Client: The target is PhnG, a protein of the bacterial phosphonate C-P lyase system.

Target sequence: MSSVNERPTDLPVDRSHRFELLAQLPERAAHELADHALTIVSGHVDIIVPPTVGMLMARAIDGAKGDQFNLAEILVTEARVTVNGHDGWAMVMGRRPDHALAVALIDACAEASPAVRTMVDRTIRHAASDRSASDARSWQDLAPTRVDFEISN

Starting minibinder: MRSPTDLTVEFRFEYPSEDPKREFEYAKAFARQLADSLERSLGVRATIESEAEAFEDDRGRRKVEVIERIHLSRV

A model of the two together, with the target as the first chain:
Amino acid sequence: MSSVNERPTDLPVDRSHRFELLAQLPERAAHELADHALTIVSGHVDIIVPPTVGMLMARAIDGAKGDQFNLAEILVTEARVTVNGHDGWAMVMGRRPDHALAVALIDACAEASPAVRTMVDRTIRHAASDRSASDARSWQDLAPTRVDFEISN
Amino acid sequence: MRSPTDLTVEFRFEYPSEDPKREFEYAKAFARQLADSLERSLGVRATIESEAEAFEDDRGRRKVEVIERIHLSRV
Repeated sequence: MSSVNERPTDLPVDRSHRFELLAQLPERAAHELADHALTIVSGHVDIIVPPTVGMLMARAIDGAKGDQFNLAEILVTEARVTVNGHDGWAMVMGRRPDHALAVALIDACAEASPAVRTMVDRTIRHAASDRSASDARSWQDLAPTRVDFEISN
Repeated sequence: MRSPTDLTVEFRFEYPSEDPKREFEYAKAFARQLADSLERSLGVRATIESEAEAFEDDRGRRKVEVIERIHLSRV
């Protein structure tokens, strides 16, 4: 039986939070969700920016003196698509071309169809809830995109 | 006064775009991913400041610059 309503399942997921939750999905789950969304929307897909790995410079700025220095280069993967003329985009940390493409497709499909948007938001909230329960004890994201810095006083 | 944070991490993105609202949402989403990673990796609290500016390059092409600033403070 359906349980009581709790916390975020009562609120829509805004688009930037949707991107965050999509990036956290296991790649297999993201691919399956993209396939499902594309089946529902059923339309013309264009790849505008194919999945591309690049580097983003993280600059540190000392708030007291305004001194700047390069802190790290962050490996990212970007993709942009359209589905029936609706833009979808992703930029995820790491070398993850298939994941970036899946997220971009899901984003476009969610823009193309309110029904898909609802399905996607439900799916990613559920996955985030399950992941929190599973990850609470051990996993800390130490992925290669972690930024190291020292704070000088 | 911003004495609790001694460090801001800043990223700049340039996009060829006619729709700067969309690019702003994309950059915000990336900034949230990075801020969450920094909080976990460094044990800090991160807050995000986002801004976007449309401009034309020297060839007349419309572009958007999005600036994400992640303000780090000790927990």

Consultant: All the structures and binding effects I describe come from computer prediction, not from laboratory measurement.

Client: Is F11L/R22L/D36S an upgrade over the starting binder?

Consultant: Yes, a predicted upgrade, and it becomes the incumbent. The starting design has no reliable placement on the target. Now Leu11, on the binder's first strand, rests against target Leu56 and Ala58. On the binder's helix, Leu22 meets target Arg15 and Ser36 grazes target Glu20. Removing Arg22 and Asp36 may ease repulsion from those like-charged residues, but no mutation can be credited separately.

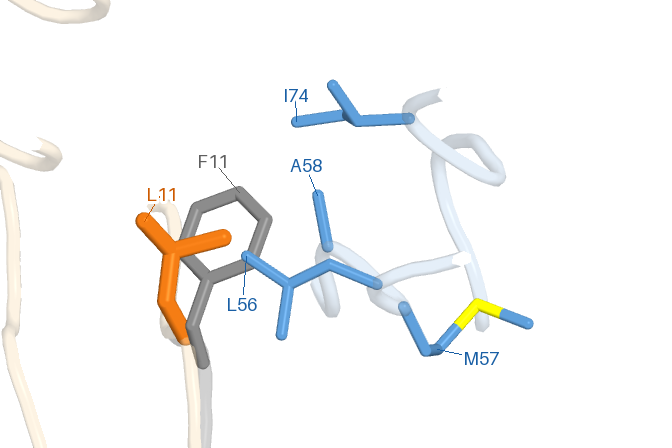
F11L beside target Leu56, Met57, Ala58 and Ile74, with the old side chain gray, the new one orange and the target's residues blue. Throughout, dashed lines are the polar contacts of just the one model drawn; a bond that most other predictions lack is treated as absent in the text.

Client: Tighter or looser binding after R12K?

Consultant: Neither, really, in the prediction, so the incumbent stays. Arginine and lysine at this strand position both only brush target Leu56, and the charge is unchanged.

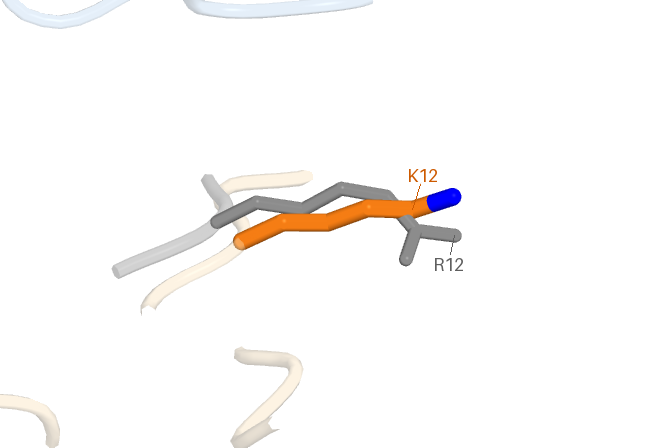
R12K, with no target residue near enough to be drawn.

Client: How would binding shift if the binder took on K28R?

Consultant: It is not expected to shift, and the mutation is set aside. Lys28 on the helix lies against target Ser16, which arginine only skims. Binder Arg32 gains contact with target His17, while binder Arg40 comes near the like-charged target Arg131.

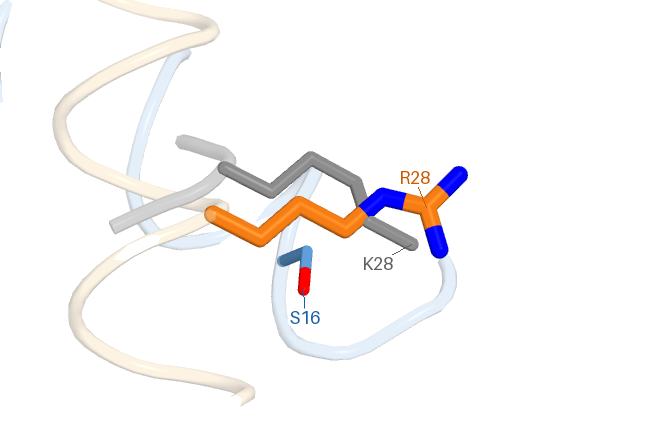
K28R beside target Ser16.

Client: Might Y26R/F30A/L72Q make this a weaker binder?

Consultant: Yes, a far weaker one by prediction, and it is discarded. The model can no longer place it reliably. In the incumbent's helix, Tyr26 contacts target Phe19 and Trp89 and hydrogen-bonds to Asp107, while Phe30 covers target Leu56, Val76, Met91 and Met93. Binder Leu72 has no consistent contact. Stripping both rings from a hydrophobic surface is the likely cause.

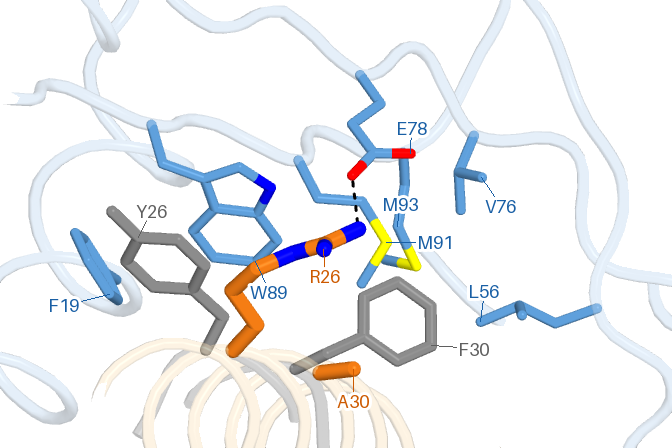
Y26R and F30A among target Phe19, Leu56, Val76, Trp89, Met91 and Met93.

Client: Is L11D/E25R/Y26Q an upgrade over the incumbent?

Consultant: No, a large predicted downgrade, again without a dependable binding position. Aspartate puts a charge where Leu11 meets target Leu56 and Ala58. Arginine reverses the charge of Glu25, beside target Ser16, and polar glutamine replaces the Tyr26 ring. Burying polar groups against nonpolar ones is probably costly, though the blame can't be apportioned.

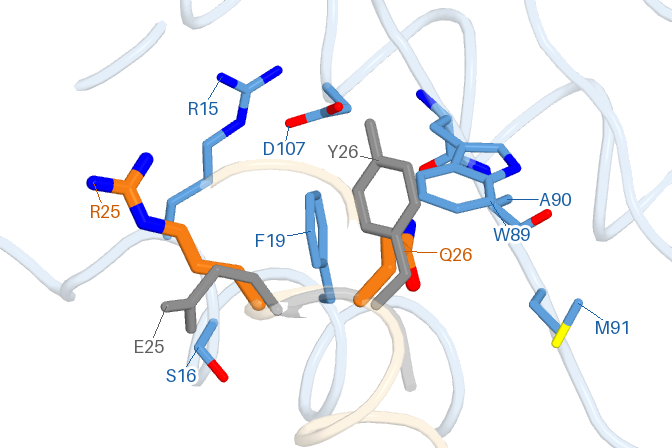
Y26Q and E25R near target Arg15, Ser16, Phe19, Trp89 and Asp107.

Client: Tighter or looser after Y15F/Y26L/K28R?

Consultant: Much tighter, the model predicts, and this is the new incumbent. The binder settles differently. Phe15 on its first strand reaches target Met91, whereas Tyr15 had no lasting contact. Leu26 keeps target Phe19 and Trp89 but gives up the hydrogen bond to Asp107. Binder Leu22 now joins that same hydrophobic pair, and binder Glu18 forms a salt bridge with target Arg80. Arg28 still only skims target Ser16 and was neutral alone, so I suspect the gain comes from the replaced tyrosines, whose hydroxyls may have hindered a close fit.

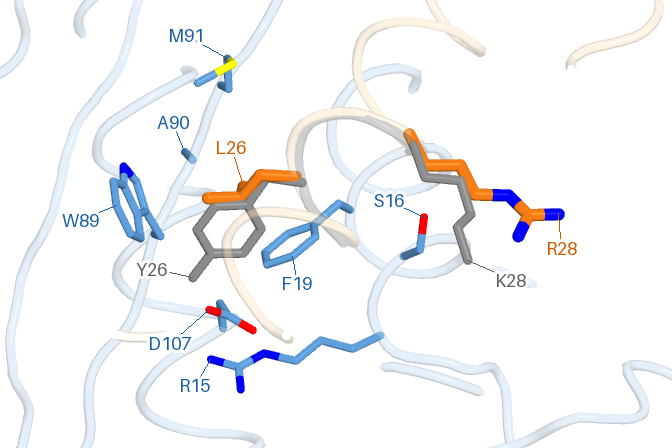
Y26L and K28R near target Ser16, Phe19, Trp89, Met91 and Asp107.

Client: How would binding shift with F30S?

Consultant: It would likely weaken, so Phe30 stays. Its ring spans target Leu56, Ile74, Val76, Met91, Val92 and Met93, while serine hardly reaches the methionines. The binder moves, its Gln33 gaining target Met93 and its Leu11 losing target Leu56. As a lone mutation, this suggests the patch needs a large hydrophobic side chain.

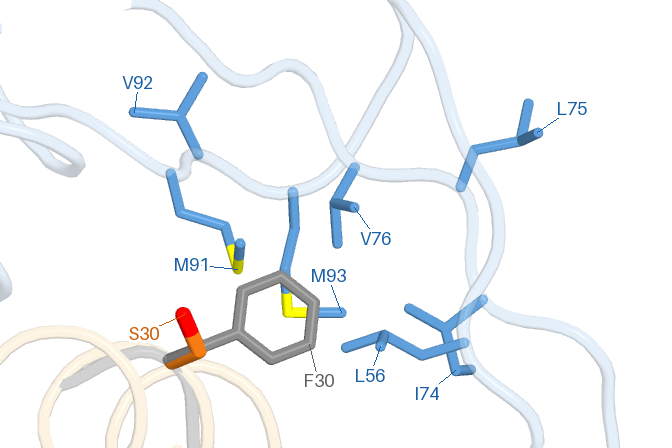
F30S facing target Leu56, Ile74, Val76, Met91, Val92 and Met93.

Client: Could you tell me whether L7V/E49T/V75P weakens the binder?

Consultant: Not weaker, just equivalent in the prediction, and it isn't kept. Leu7 lightly touches target Ala60, Ile61 and Asp62, and valine still brushes Ala60 and Ile61. Binder positions 49 and 75 make no regular contact before or after. Binder Ala29 picks up target Ser16, to no evident benefit.

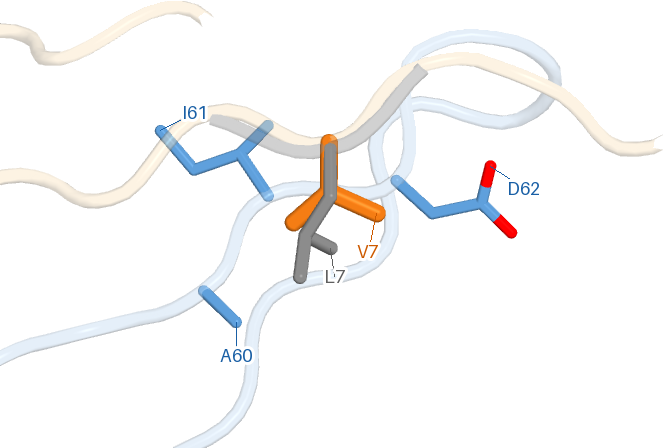
L7V beside target Ala60, Ile61 and Asp62.

Client: Is F13M an upgrade?

Consultant: Yes, it's a predicted upgrade and takes over as incumbent. Phe13 on the first strand contacts target Leu56 and Met91. Methionine keeps only Leu56, and as the binder shifts, its Leu11 loses that same residue. Lost contacts don't explain a gain, but a flexible chain may let the surfaces seat better than a rigid ring does.

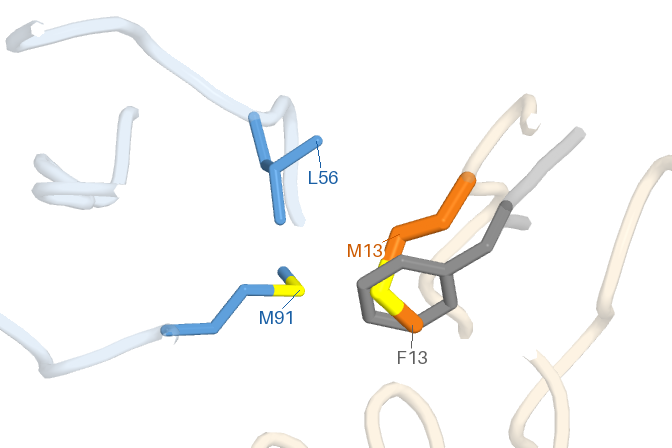
F13M beside target Leu56 and Met91.

Client: Tighter or looser with S37E?

Consultant: Neither, as modelled, so Ser37 remains. From the helix it just grazes target Met93 and Leu142, while the longer glutamate lies against Met93 and Val147. The added contact may be offset by bringing a charge near nonpolar residues.

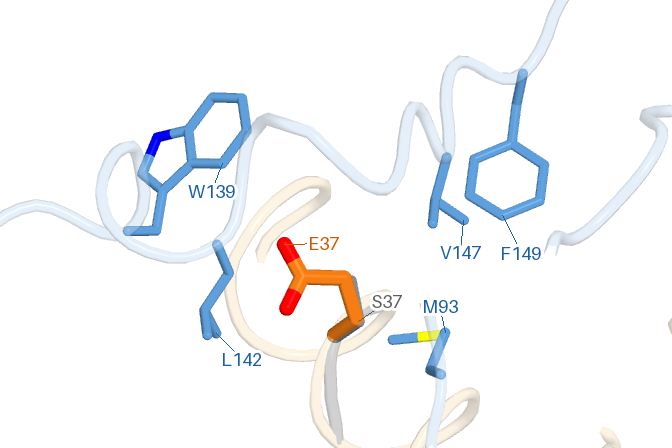
S37E near target Met93, Trp139, Leu142, Val147 and Phe149.

Client: What would F30Y do to binding?

Consultant: It would probably not shift, and the incumbent holds. Tyrosine keeps most of the ring's contacts, loses target Ile74 and hydrogen-bonds to the backbone of target Leu75. The ring seems to be what matters, with the new bond perhaps just repaying the cost of burying a hydroxyl.

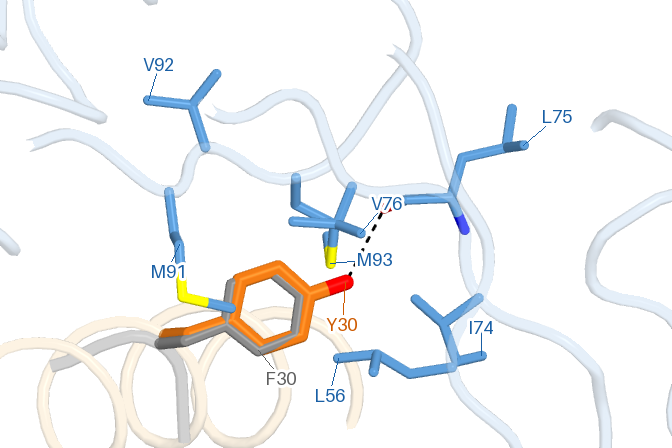
F30Y among target Leu56, Ile74, Leu75, Val76, Met91 and Met93.

Client: I wonder whether T8W/E25T/Q33F makes it a weaker binder.

Consultant: Yes, much weaker by prediction, so it is dropped. Trp8 keeps the backbone hydrogen bond that Thr8 makes with target Ile61. Thr25 touches target Arg15, Ser16 and Phe19 but lacks Glu25's backbone bond to Ser16. Gln33, on the helix, hydrogen-bonds to the backbone of target Met91 and Met93, which phenylalanine cannot do as it leans on Gln24 and Met93. Binder Phe30 also loses target Ile74 and Val92. Losing the glutamine's bonds is a plausible cause, but it isn't isolated.

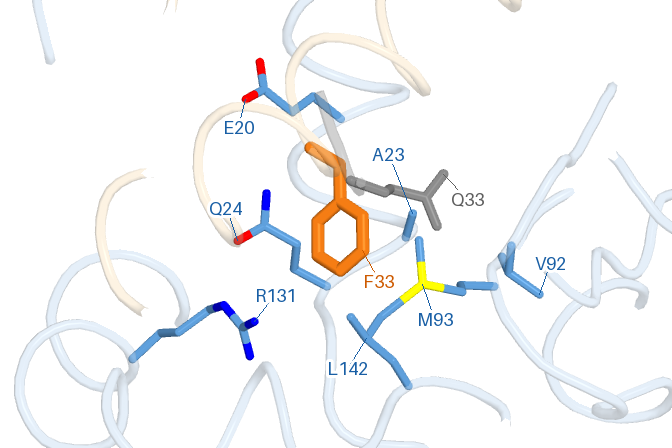
Q33F near target Glu20, Ala23, Gln24, Val92 and Met93.

Client: Is M13K/L22Y/A29L an upgrade over the incumbent?

Consultant: No, it's a steep predicted downgrade. Lys13 gains a salt bridge with target Glu78. Tyr22 hydrogen-bonds to that glutamate and contacts target Arg80 and Trp89, leaving Leu22's partners Arg15 and Phe19. Leu29 keeps target Ser16 and Phe19 but loses Ala29's contact with Glu20. The binder is displaced, its Phe15 losing target Met91 and its Glu18 losing target Arg80. Extra bulk on the helix may force a poorer fit that the new polar bonds can't redeem.

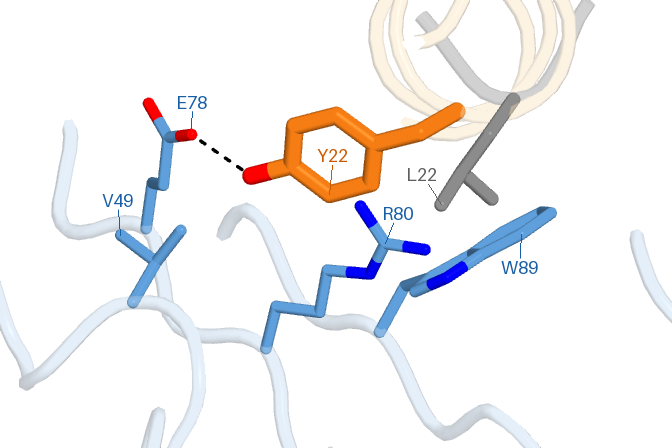
L22Y, with the old binder overlaid on the new pose, near target Val49, Glu78, Arg80 and Trp89.

Client: Tighter or looser after T8M/M13L/L38R?

Consultant: Looser, in the prediction, so the incumbent stands. Met8 keeps the backbone bond to target Ile61 and also rests against it. Leu13 touches target Met91 as well as Leu56, and binder position 38 stays out of steady contact. The contacts don't account for this loss.

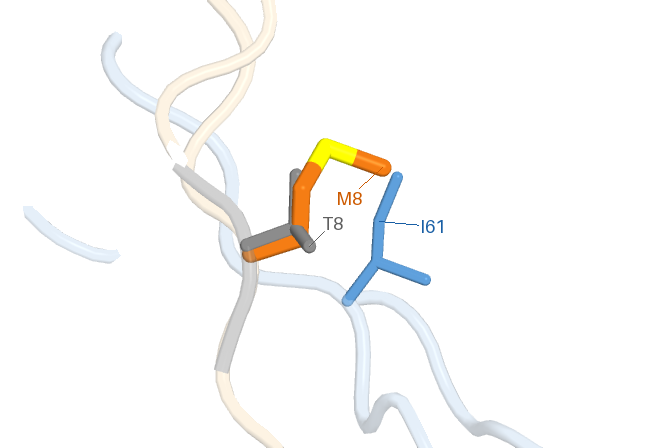
T8M beside target Ile61.

Client: How would binding shift if the binder took on E10K?

Consultant: Probably not at all, and Glu10 stays. Both residues pair their backbone with target Arg59 and contact Ile61. Lysine brings a positive charge near that arginine with no apparent penalty, suggesting that strand pairing matters more here than charge.

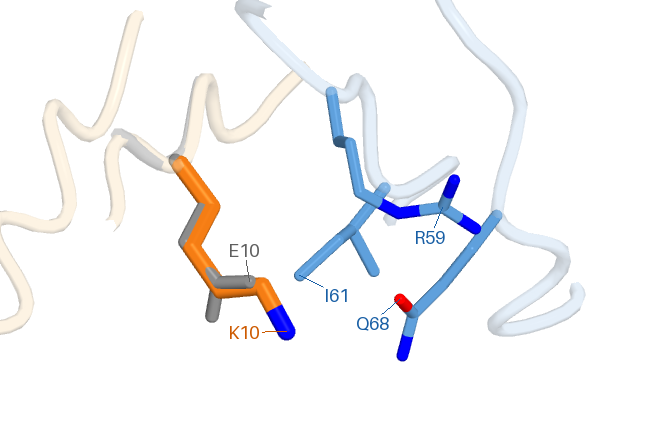
E10K near target Arg59, Ile61 and Gln68.

Client: Would L22F make this a weaker binder?

Consultant: Yes, far weaker according to the model, so Leu22 stays. Phenylalanine meets the same target residues, Arg15, Phe19 and Trp89, and binder Met13 even gains target Met91. The contacts give no explanation. The site may be too tight for a ring, which would also fit the result with Tyr22.

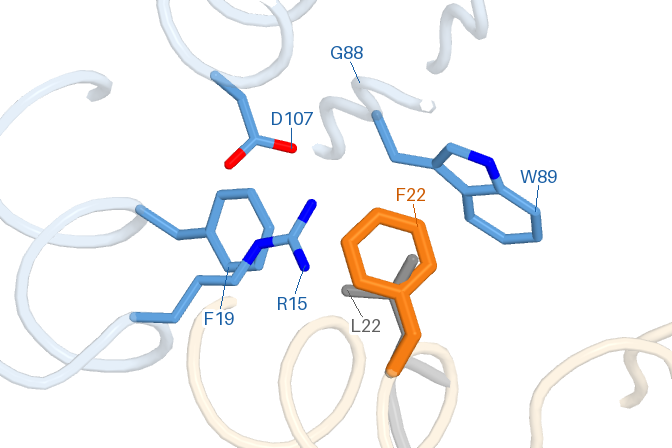
L22F among target Arg15, Phe19, Gly88, Trp89 and Asp107.

Client: Is A29G an upgrade?

Consultant: Yes, a predicted upgrade, and it becomes the incumbent. Ala29 presses against target Ser16, Phe19 and Glu20, which glycine scarcely touches. Binder Glu25 loses its backbone bond to Ser16 but gains target Arg15, and binder Arg28 and Arg32 close in on Ser16. Glycine usually destabilizes a helix, but here removing a methyl group may let the binder's and target's helices nest more closely.

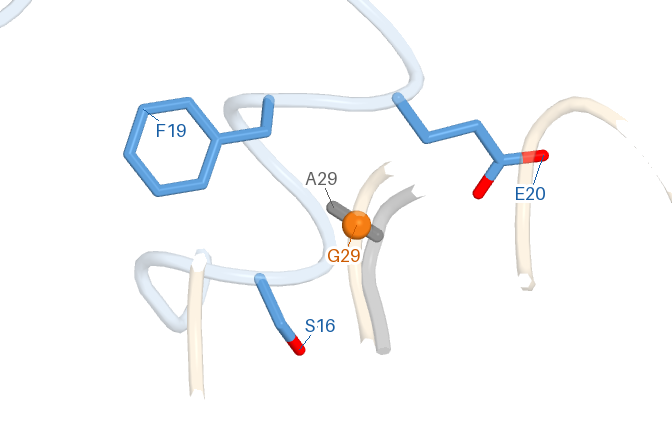
A29G facing target Ser16, Phe19 and Glu20.

Client: Tighter or looser after L7W/L11I/L42Y?

Consultant: Neither, by prediction, so it isn't adopted. Trp7 trades Leu7's contact with target Phe149 for Asp62, Phe69 and Leu71. Ile11 keeps target Ala58, while Tyr42 leaves target Phe149 and just brushes Leu71. Binder Thr8 and Glu10 lose side-chain contact with target Ile61, and binder Ser36 loses its hydrogen bond to target Gln24. Gains and losses may cancel.

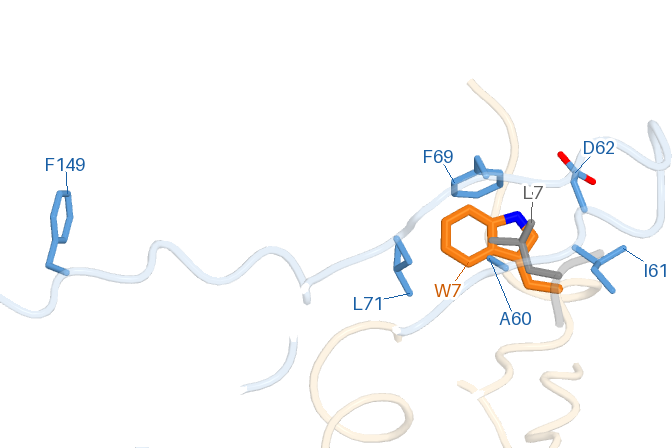
L7W near target Asp62, Phe69, Leu71 and Phe149.

Client: Which design is best overall?

Consultant: The one carrying F11L, F13M, Y15F, R22L, Y26L, K28R, A29G and D36S. It is predicted to bind far better than the start, with a confidently modelled interface.

Its sequence is: MRSPTDLTVELRMEFPSEDPKLEFELARGFARQLASSLERSLGVRATIESEAEAFEDDRGRRKVEVIERIHLSRV

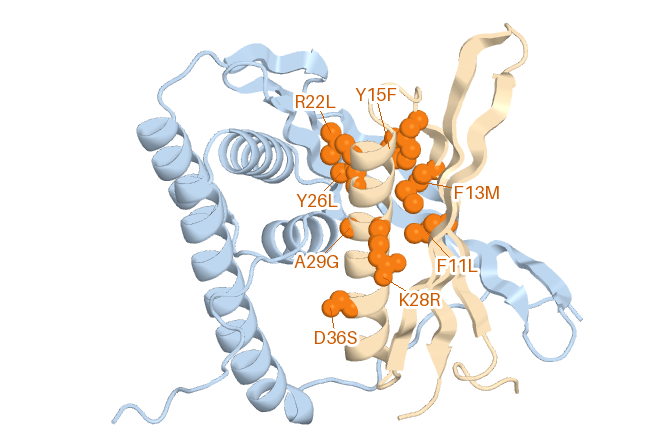
The final complex, with the target pale blue, the binder pale orange and side chains that differ from the start as orange spheres.

Client: So what does this target want from a binder?

Consultant: The predictions favor a strand and a helix working together. The backbones of binder Asp6, Thr8 and Glu10 pair with target Gly63, Ile61 and Arg59. Hydrophobic side chains follow: Leu11 on target Ala58, flexible Met13 on Leu56 and Met91, and Phe15 on Trp89 and Met91.

On the binder's helix, they favor leucines at 22 and 26 against target Phe19 and Trp89, and glycine at 29 facing the target's helix. Position 30 needs an aromatic ring, phenylalanine or tyrosine, over target Leu56, Val76, Met91 and Met93. Glutamine at 33 supplies hydrogen bonds to the backbone of those methionines. Around this core, binder Glu18, Arg32 and Arg40 form salt bridges with target Arg80, Glu20 and Asp135, though none is tested alone.

The predictions argue against a ring at binder position 22 or a small residue at 30. Less certainly, since these come only in combination, they disfavor charged or strongly polar side chains at 11 and 26, bulk at 29 and loss of Gln33. Added contacts alone do not promise tighter predicted binding, and on this surface a smaller side chain sometimes appears to fit better.